# Mutating a nanobody against an Arthrobacter phosphatase

How do you grip a surface that mixes charged side chains, small hydrophobic patches and exposed backbone? That was the problem at this site on a low molecular weight phosphatase family protein from Arthrobacter cryoconiti. Any polar group a binder buries there gives up water and needs a replacement partner. All structures and binding outcomes here were computed, and none was measured.

Target: MSVLILCTANVCRSPMVAFMAARPARLVVDSAGTHVTPGMSICEVSAQMLASGDGGLDYAQHFRSRSVQLLDLSHYSLVLGATRAIRSETVQQNPAVRNKAFTIQEALILLREGLTEAEEVVFRQEGPAPVMIARRGTTATPGELQGRMIKSREHPLDLVDGHIERKKRRHQATLQRAAAMGTELGSALLQWQDSVNGALAQNP

Starting nanobody: EVQLQASGGGLVQAGGSLRLSCAASRSISSFYSMGWYRQAPGKQRELVASIFRNGITLYPDSVKGRFAISRDNAENTVYLQMNSLKPEDTAVYYCNTHINRKEKFWGQGTQVTVSS

Backbone model:
């Protein structure tokens, strides 16, 4: 299973989410940007946060930003944008990804609970996106959305760009949220993958 | 609480068709999914078809192209159209629902027997 994480510049949010989602996972999680100066290094705050984790320093040192426009999106099971605007732009320019494109936050909501028997068959045959689409409109609890709207001046489905805020503490808080979302994303996808492999796991 | 009543089973020759019905005791328009399962003697129950609230349908490869699930929200009923039936389709067929992703209910089975 391969996942693509998008932000605008591909130097802060998307590399952080992608690295954390791939740990300790058997998932392939890439990142790219919608408006990129190619070949840029990861931002300093992300590099500092990653340096404390296993393999994070090496990832940060070798990271180079890249444009989503140069990628073959057909290889990805999911395409996850940091914001609704990033998701919408990506689908507009790549209509074929419409049914596998979500925001990172929407994906977390749709992945949170385990698979039903019917959902396991769908996931095994077609990957995670059709299950996530089937769950739309049935998964968000009023308290979860209400709680996030109360705690944030931002739309609950957006992970906004910390660079725009121009304060290191707020940039760090945005990237701490990105790291937490990446960890949750990786854990949720592995839980789904392991449930499909449950018959094999029951015969150690 | 949901009661499901499955009907339409019977004896049919190979190559024939049957239509199963599953009537629910209340409105199905808000149910997350409804499905058909089958169990042959000595075998585990298996999913045959499912329909989700958003209209997505799914089938295992063993019946894909031969079986079609549909629903009628006005009649609170889900149908399974079974075409090109084979002796290996012989089983007791059950309908179920997930009214949400956690709560599920089962109907009583209806026997389908396909003679060679």
């Amino acid at each position: 299973m391969s996942v693509l994480i998008l932000c605008t510049a591909n130097v802060c949010r998307s590399p952080m989410v992608a690295f954390m989602a791939a740990r300790p996972a058997r998932l392939v999680v890439d990142s790219a940007g919608t408006h990129v100066t190619p070949g840029m290094s990861i931002c300093e705050v992300s590099a500092q946060m990653l340096a404390s984790g296993d393999g994070g320093l090496d990832y940060a040192q070798h990271f180079r930003s890249r444009s989503v426009q140069l990628l073959d999106l057909s290889h990805y099971s999911l395409v996850l944008g940091a914001t609704r605007a990033i998701r919408s732009e990506t689908v507009q320019q790549n209509p074929a990804v419409r049914n596998k494109a979500f925001t990172i936050q929407e994906a977390l909501i749709l992945l949170r609970e385990g698979l039903t028997e019917a959902e396991e068959v769908v996931f095994r045959q077609e990957g995670p996106a059709p299950v996530m689409i089937a769950r739309r409109g049935t998964t968000a609890t009023p308290g979860e959305l209400q709680g996030r709207m109360i705690k944030s001046r931002e739309h609950p489905l957006d992970l906004v760009d910390g660079h725009i805020e121009r304060k290191k503490r707020r940039h760090q808080a945005t990237l701490q949220r990105a790291a937490a979302m990446g960890t949750e994303l990786g854990s949720a996808l592995l839980q789904w993958q392991d449930s499909v492999n449950g018959a094999l796991a029951q015969n150690p | 609480e949901v009661q499901l009543q499955a009907s339409g089973g019977g004896l049919v020759q190979a190559g024939g068709s049957l239509r199963l019905s599953c009537a629910a005791s209340r409105s199905i328009s808000s149910f997350y999914s409804m499905g058909w399962y089958r169990q042959a003697p000595g075998k585990q129950r298996e999913l045959v078809a499912s329909i989700f609230r958003n209209g997505i349908t799914l089938y295992p490869d063993s019946v894909k192209g031969r079986f079609a699930i549909s629903r009628d929200n006005a009649e609170n009923t889900v149908y399974l159209q079974m075409n090109s039936l084979k002796p290996e389709d012989t089983a007791v067929y059950y309908c179920n629902t997930h009214i949400n992703r956690k709560e599920k209910f089962w109907g009583q089975g209806t026997q389908v027997t396909v003679s060679s």

Numbering runs sequentially along each chain, not by an antibody scheme. Residues numbered 112 and above here are the target's, and the rest are the binder's. Each design was compared with the reference, the best design up to then.

## I to N at position 56

I56, in CDR2, rested against target A134. The N variant was predicted to gain affinity and became the reference. N56 kept that contact and hydrogen-bonded to the I133 backbone, a bond that binder N54 gave up. An amide probably suited this spot because it can both pack and donate to backbone.

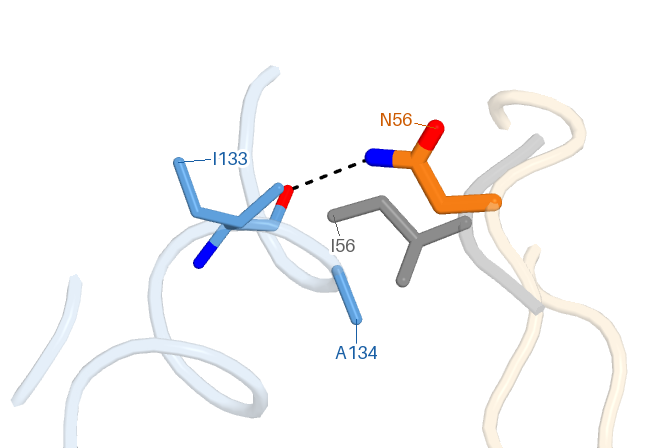
Position 56, I to N, near target I133 and A134, with the old side chain gray (overlaid on the new pose), the new one orange and the target blue. These views use one predicted model apiece and draw its polar contacts as dashes; the text goes by what most predictions agree on, which may be fewer bonds.

## H to N at position 98

H98, in CDR3, lay against target T116. With N there, the binder was predicted to bind more strongly, and the mutation was kept. N98 still touched T116, while binder Y37 and N56 gained hydrogen bonds to the backbone of A118 and A134, respectively. The smaller residue may have let the interface settle.

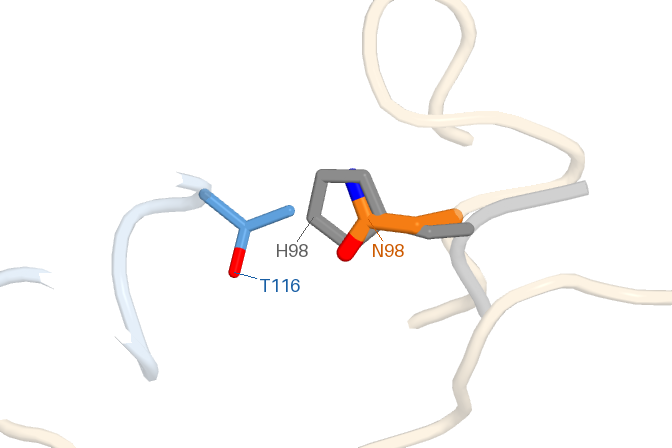
Position 98, H to N, beside target T116.

## N to D at position 56, R to I at position 101

N56 bonded to the I133 and A134 backbone, and R101, in CDR3, formed a salt bridge with E113. When both mutations were introduced, modelled binding was greatly weakened. Packing survived at both positions, but those polar contacts vanished. Aspartate cannot donate to backbone carbonyls, a plausible cause, though neither mutation was isolated.

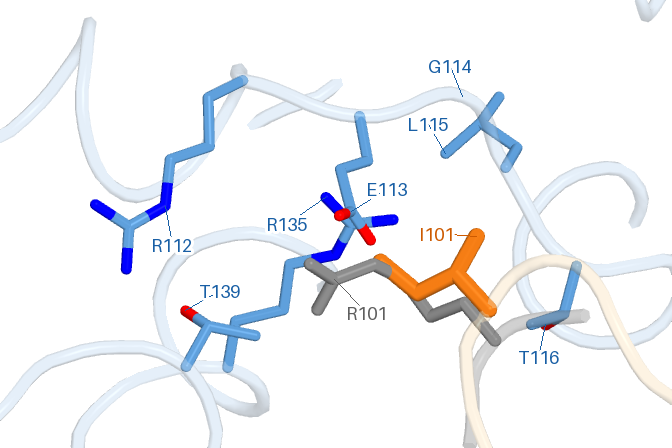
Position 101, R to I, amid target R112 to T116, R135 and T139.

## S to L at position 50

S50, in CDR2, only grazed target A118. Leucine left the nanobody a weaker binder in the prediction. It packed against A118, but framework Y37 and R45 lost their hold on E117, suggesting that the added bulk displaced the helix relative to the framework.

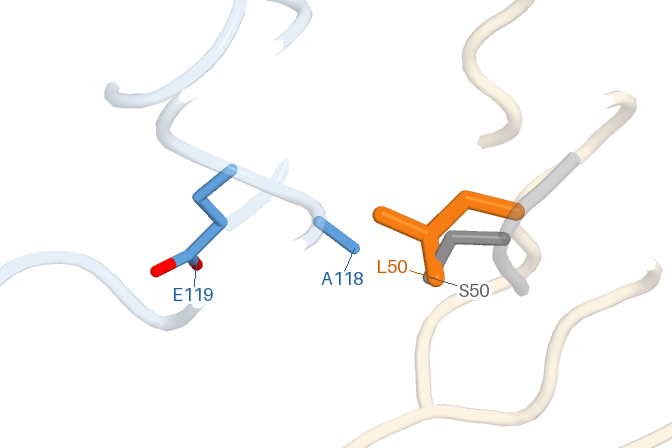
Position 50, S to L, near target A118 and E119.

## R to I at position 53

R53, in CDR2, lay against T138 and hydrogen-bonded to its backbone. With isoleucine, engagement was expected to be severely impaired. I53 kept the packing without the bond, and binder Y32 and F52 each lost a contact. A short, branched side chain perhaps fitted this loop poorly.

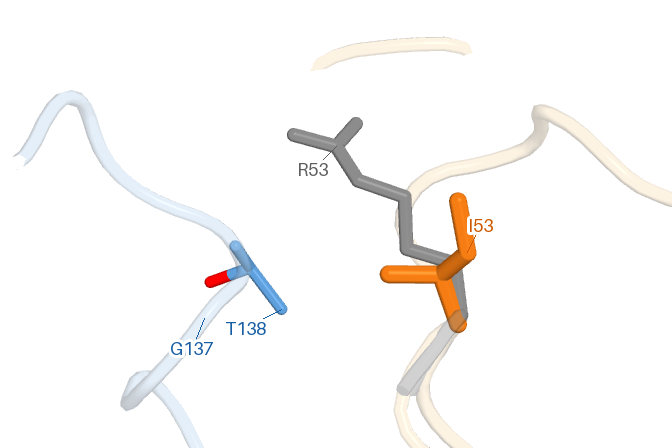
Position 53, R to I, beside target G137 and T138.

## R to Y at position 101

R101 paired with target E113 while sitting near the like-charged R135. The predicted affinity with tyrosine trailed the reference's. Y101 lay against E113 and G114 with no salt bridge. A rigid ring may have suited this polar patch less than a flexible chain.

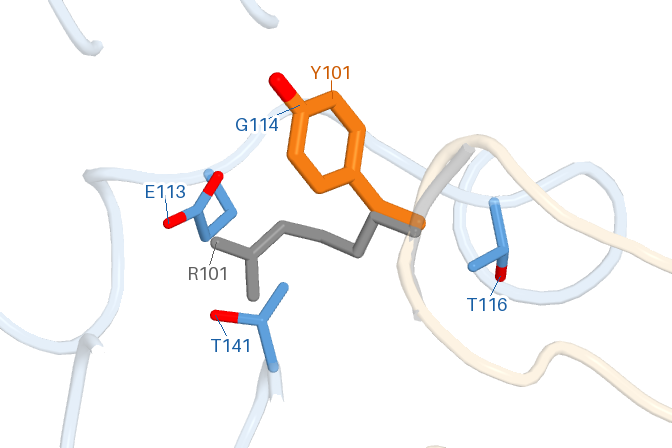
Position 101, R (overlaid on the new pose) to Y, near target E113, G114, T116 and T141.

## N to D at position 54

N54, in CDR2, bonded to the A134 and R136 backbone and touched T138. The D variant lost predicted affinity. Its contacts shifted to G137 alone, including one backbone bond. A negative charge was probably unwelcome among the loop's carbonyl oxygens.

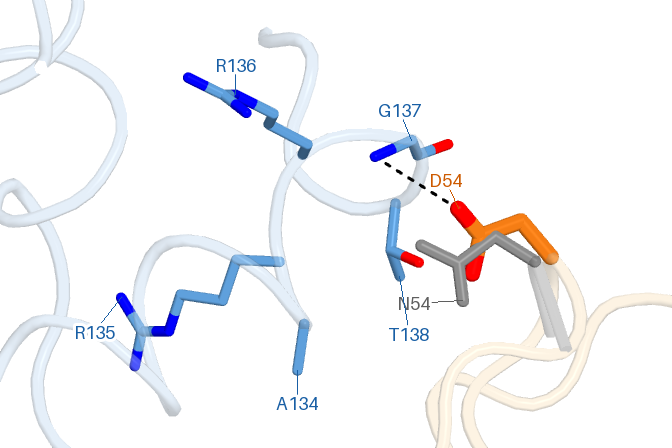
Position 54, N to D, along target A134 to T138.

## F to T at position 52, T to A at position 57

In CDR2, F52 packed against E119, A134 and T138, while T57 had no lasting target contact. This design was predicted to bind more strongly and became the reference. T52 hydrogen-bonded to the A134 backbone, and N54 and R101 gained backbone bonds, although Y32 and Y37 lost some contacts. Removing the ring may have let CDR2 approach more closely. A57 made no steady contact either, but an indirect contribution could not be excluded.

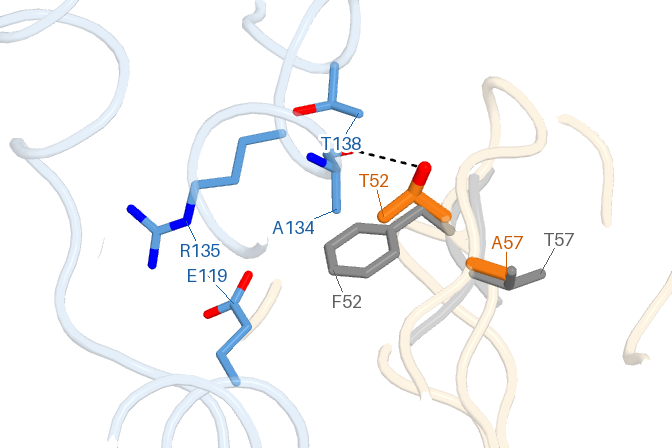
Positions 52, F to T, and 57, T to A, with target E119, A134, R135 and T138.

## Y to T at position 32, N to Q at position 54

Y32, in CDR1, hydrogen-bonded to E119 and touched T138, and N54 bonded to the R136 and G137 backbone. With both mutations, computed binding was much weakened. T32 made no steady contact, Q54 lost the R136 bond, and R53 let go of T138. Threonine was probably too short, though the glutamine may share responsibility.

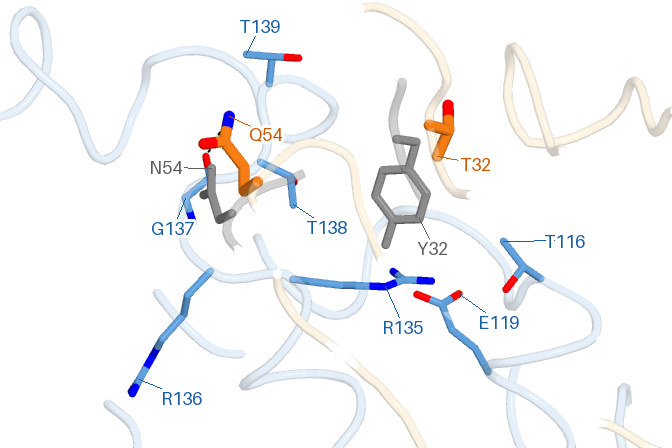
Positions 32, Y to T, and 54, N to Q, near target T116, E119 and R135 to T139.

## L to A at position 58

L58, in CDR2, nestled among target E119, V122, P130 and A134. Alanine left a far weaker predicted binder. The complex could not be modelled confidently, so no new contacts could be read. Leucine likely served as a hydrophobic anchor that a methyl group could not replace.

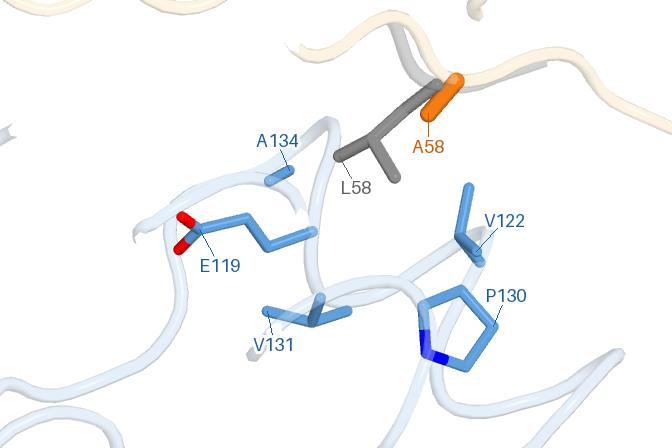
Position 58, L to A, overlaid on the earlier pose with target E119, V122, P130, V131 and A134.

## L to F at position 58, N to Q at position 98

L58 occupied that same hollow, while N98 by now only brushed T116. With this pair, engagement was expected to be impaired. Q98 packed against T116, and F58 lay on V121, V122, Q125 and E126, away from P130 and A134. The ring may have been too large for the hollow, but the two effects were not separated.

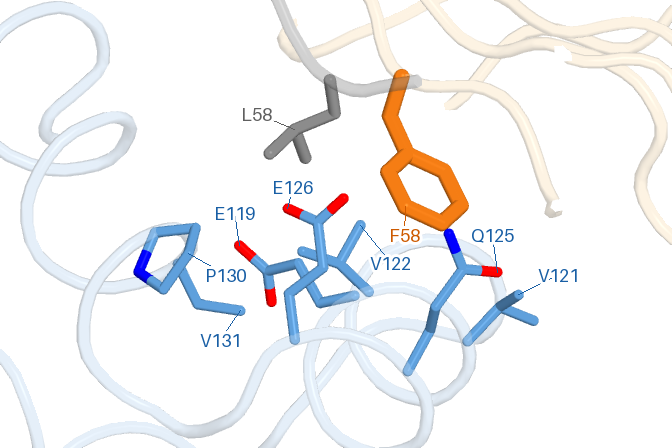
Position 58, L to F, among target E119, V121, V122, Q125, E126, P130 and V131.

## Y to P at position 59, R to K at position 101

Y59 skimmed V122, Q125 and E126, while R101 now paired with E119 and bonded to the G114 backbone. The pair's predicted affinity fell short of the reference's. P59 touched V122, K101 switched to E113 and the R112 backbone, and binder D61 lost Q125. Proline may have distorted the stretch leading to D61, though lysine could also have contributed.

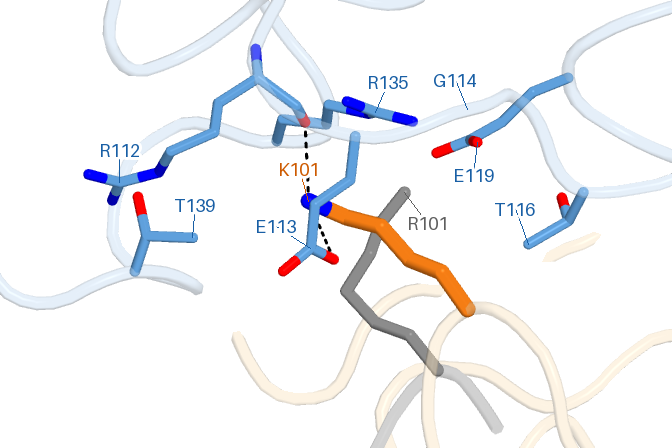
Position 101, R to K, near target R112 to G114, T116, E119, R135 and T139.

## R to Q at position 101

Besides its E119 and G114 bonds, R101 touched E113 and lay near R135. The Q variant roughly kept its predicted affinity, and the reference stayed. Q101 retained only the E113 packing, while Y32 and Y37 regained contacts. Those gains and relief from R135 repulsion may have offset the lost salt bridge.

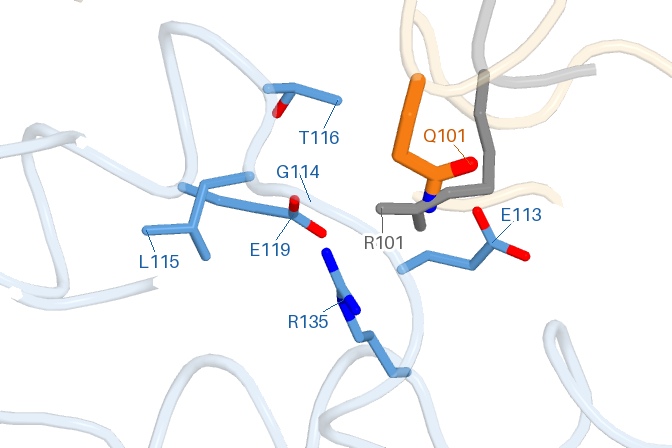
Position 101, R to Q, near target E113 to T116, E119 and R135.

## R to F at position 53, N to R at position 54

R53 and N54 together bonded to the backbone from R136 to T138. This design was predicted to bind about as strongly as the reference, which was retained. Those bonds disappeared, as did the one from Y32 to E119, but both new residues packed on the loop and F53 reached P142. Broader packing may have compensated.

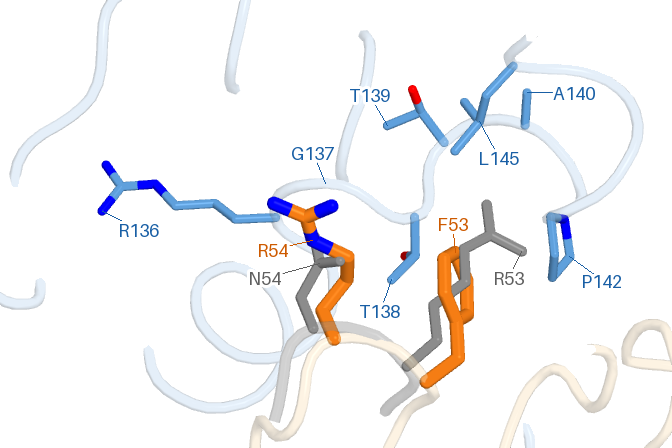
Positions 53, R to F, and 54, N to R, near target R136 to A140, P142 and L145.

## S to Y at position 50

S50 had made only slight contact with A118. When tyrosine was introduced, modelled binding was sharply weakened. Y50 packed against A118 and E119, but Y37 and R45 again lost E117, and L58 lost E119. As with leucine, crowding was the likely cause.

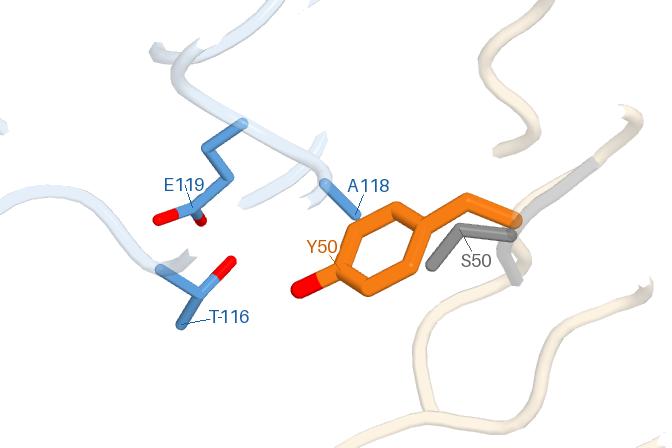
Position 50, S to Y, near target T116, A118 and E119.

## What this target wants

The best design carried I to N at position 56, H to N at position 98, F to T at position 52 and T to A at position 57. It had a confidently modelled interface and far better predicted binding than the start.

Final nanobody: EVQLQASGGGLVQAGGSLRLSCAASRSISSFYSMGWYRQAPGKQRELVASITRNGNALYPDSVKGRFAISRDNAENTVYLQMNSLKPEDTAVYYCNTNINRKEKFWGQGTQVTVSS

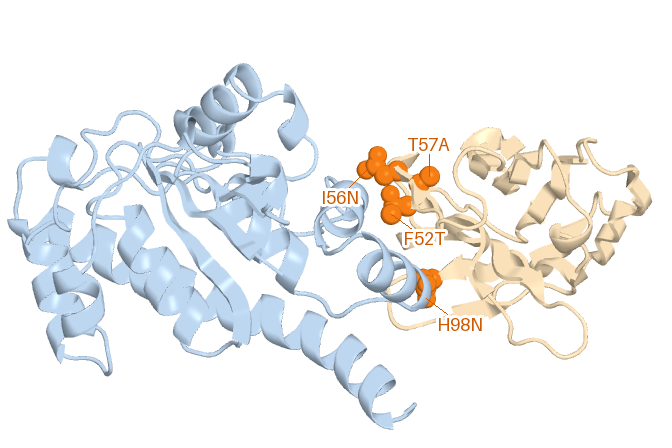
The final complex, with the target pale blue, the binder pale orange and the mutated side chains as orange spheres.

The predictions favor compact, neutral hydrogen-bond donors at binder positions 52, 54 and 56, facing the target backbone from I133 to G137. They favor leucine at 58 against V122 and P130, and asparagine over histidine at 98. Position 50 is best kept small, apparently so that Y37 and R45 can reach E117. Y32 against E119 and R53 against T138 are worth retaining, although F53 was tolerated alongside R54. Position 101 accepts arginine or glutamine, so its charge seems dispensable.

The models argue against bulk at 50, alanine at 58, isoleucine at 53, tyrosine at 101 and aspartate at 54. Aspartate at 56 is suspect too, though it was only tried in a pair.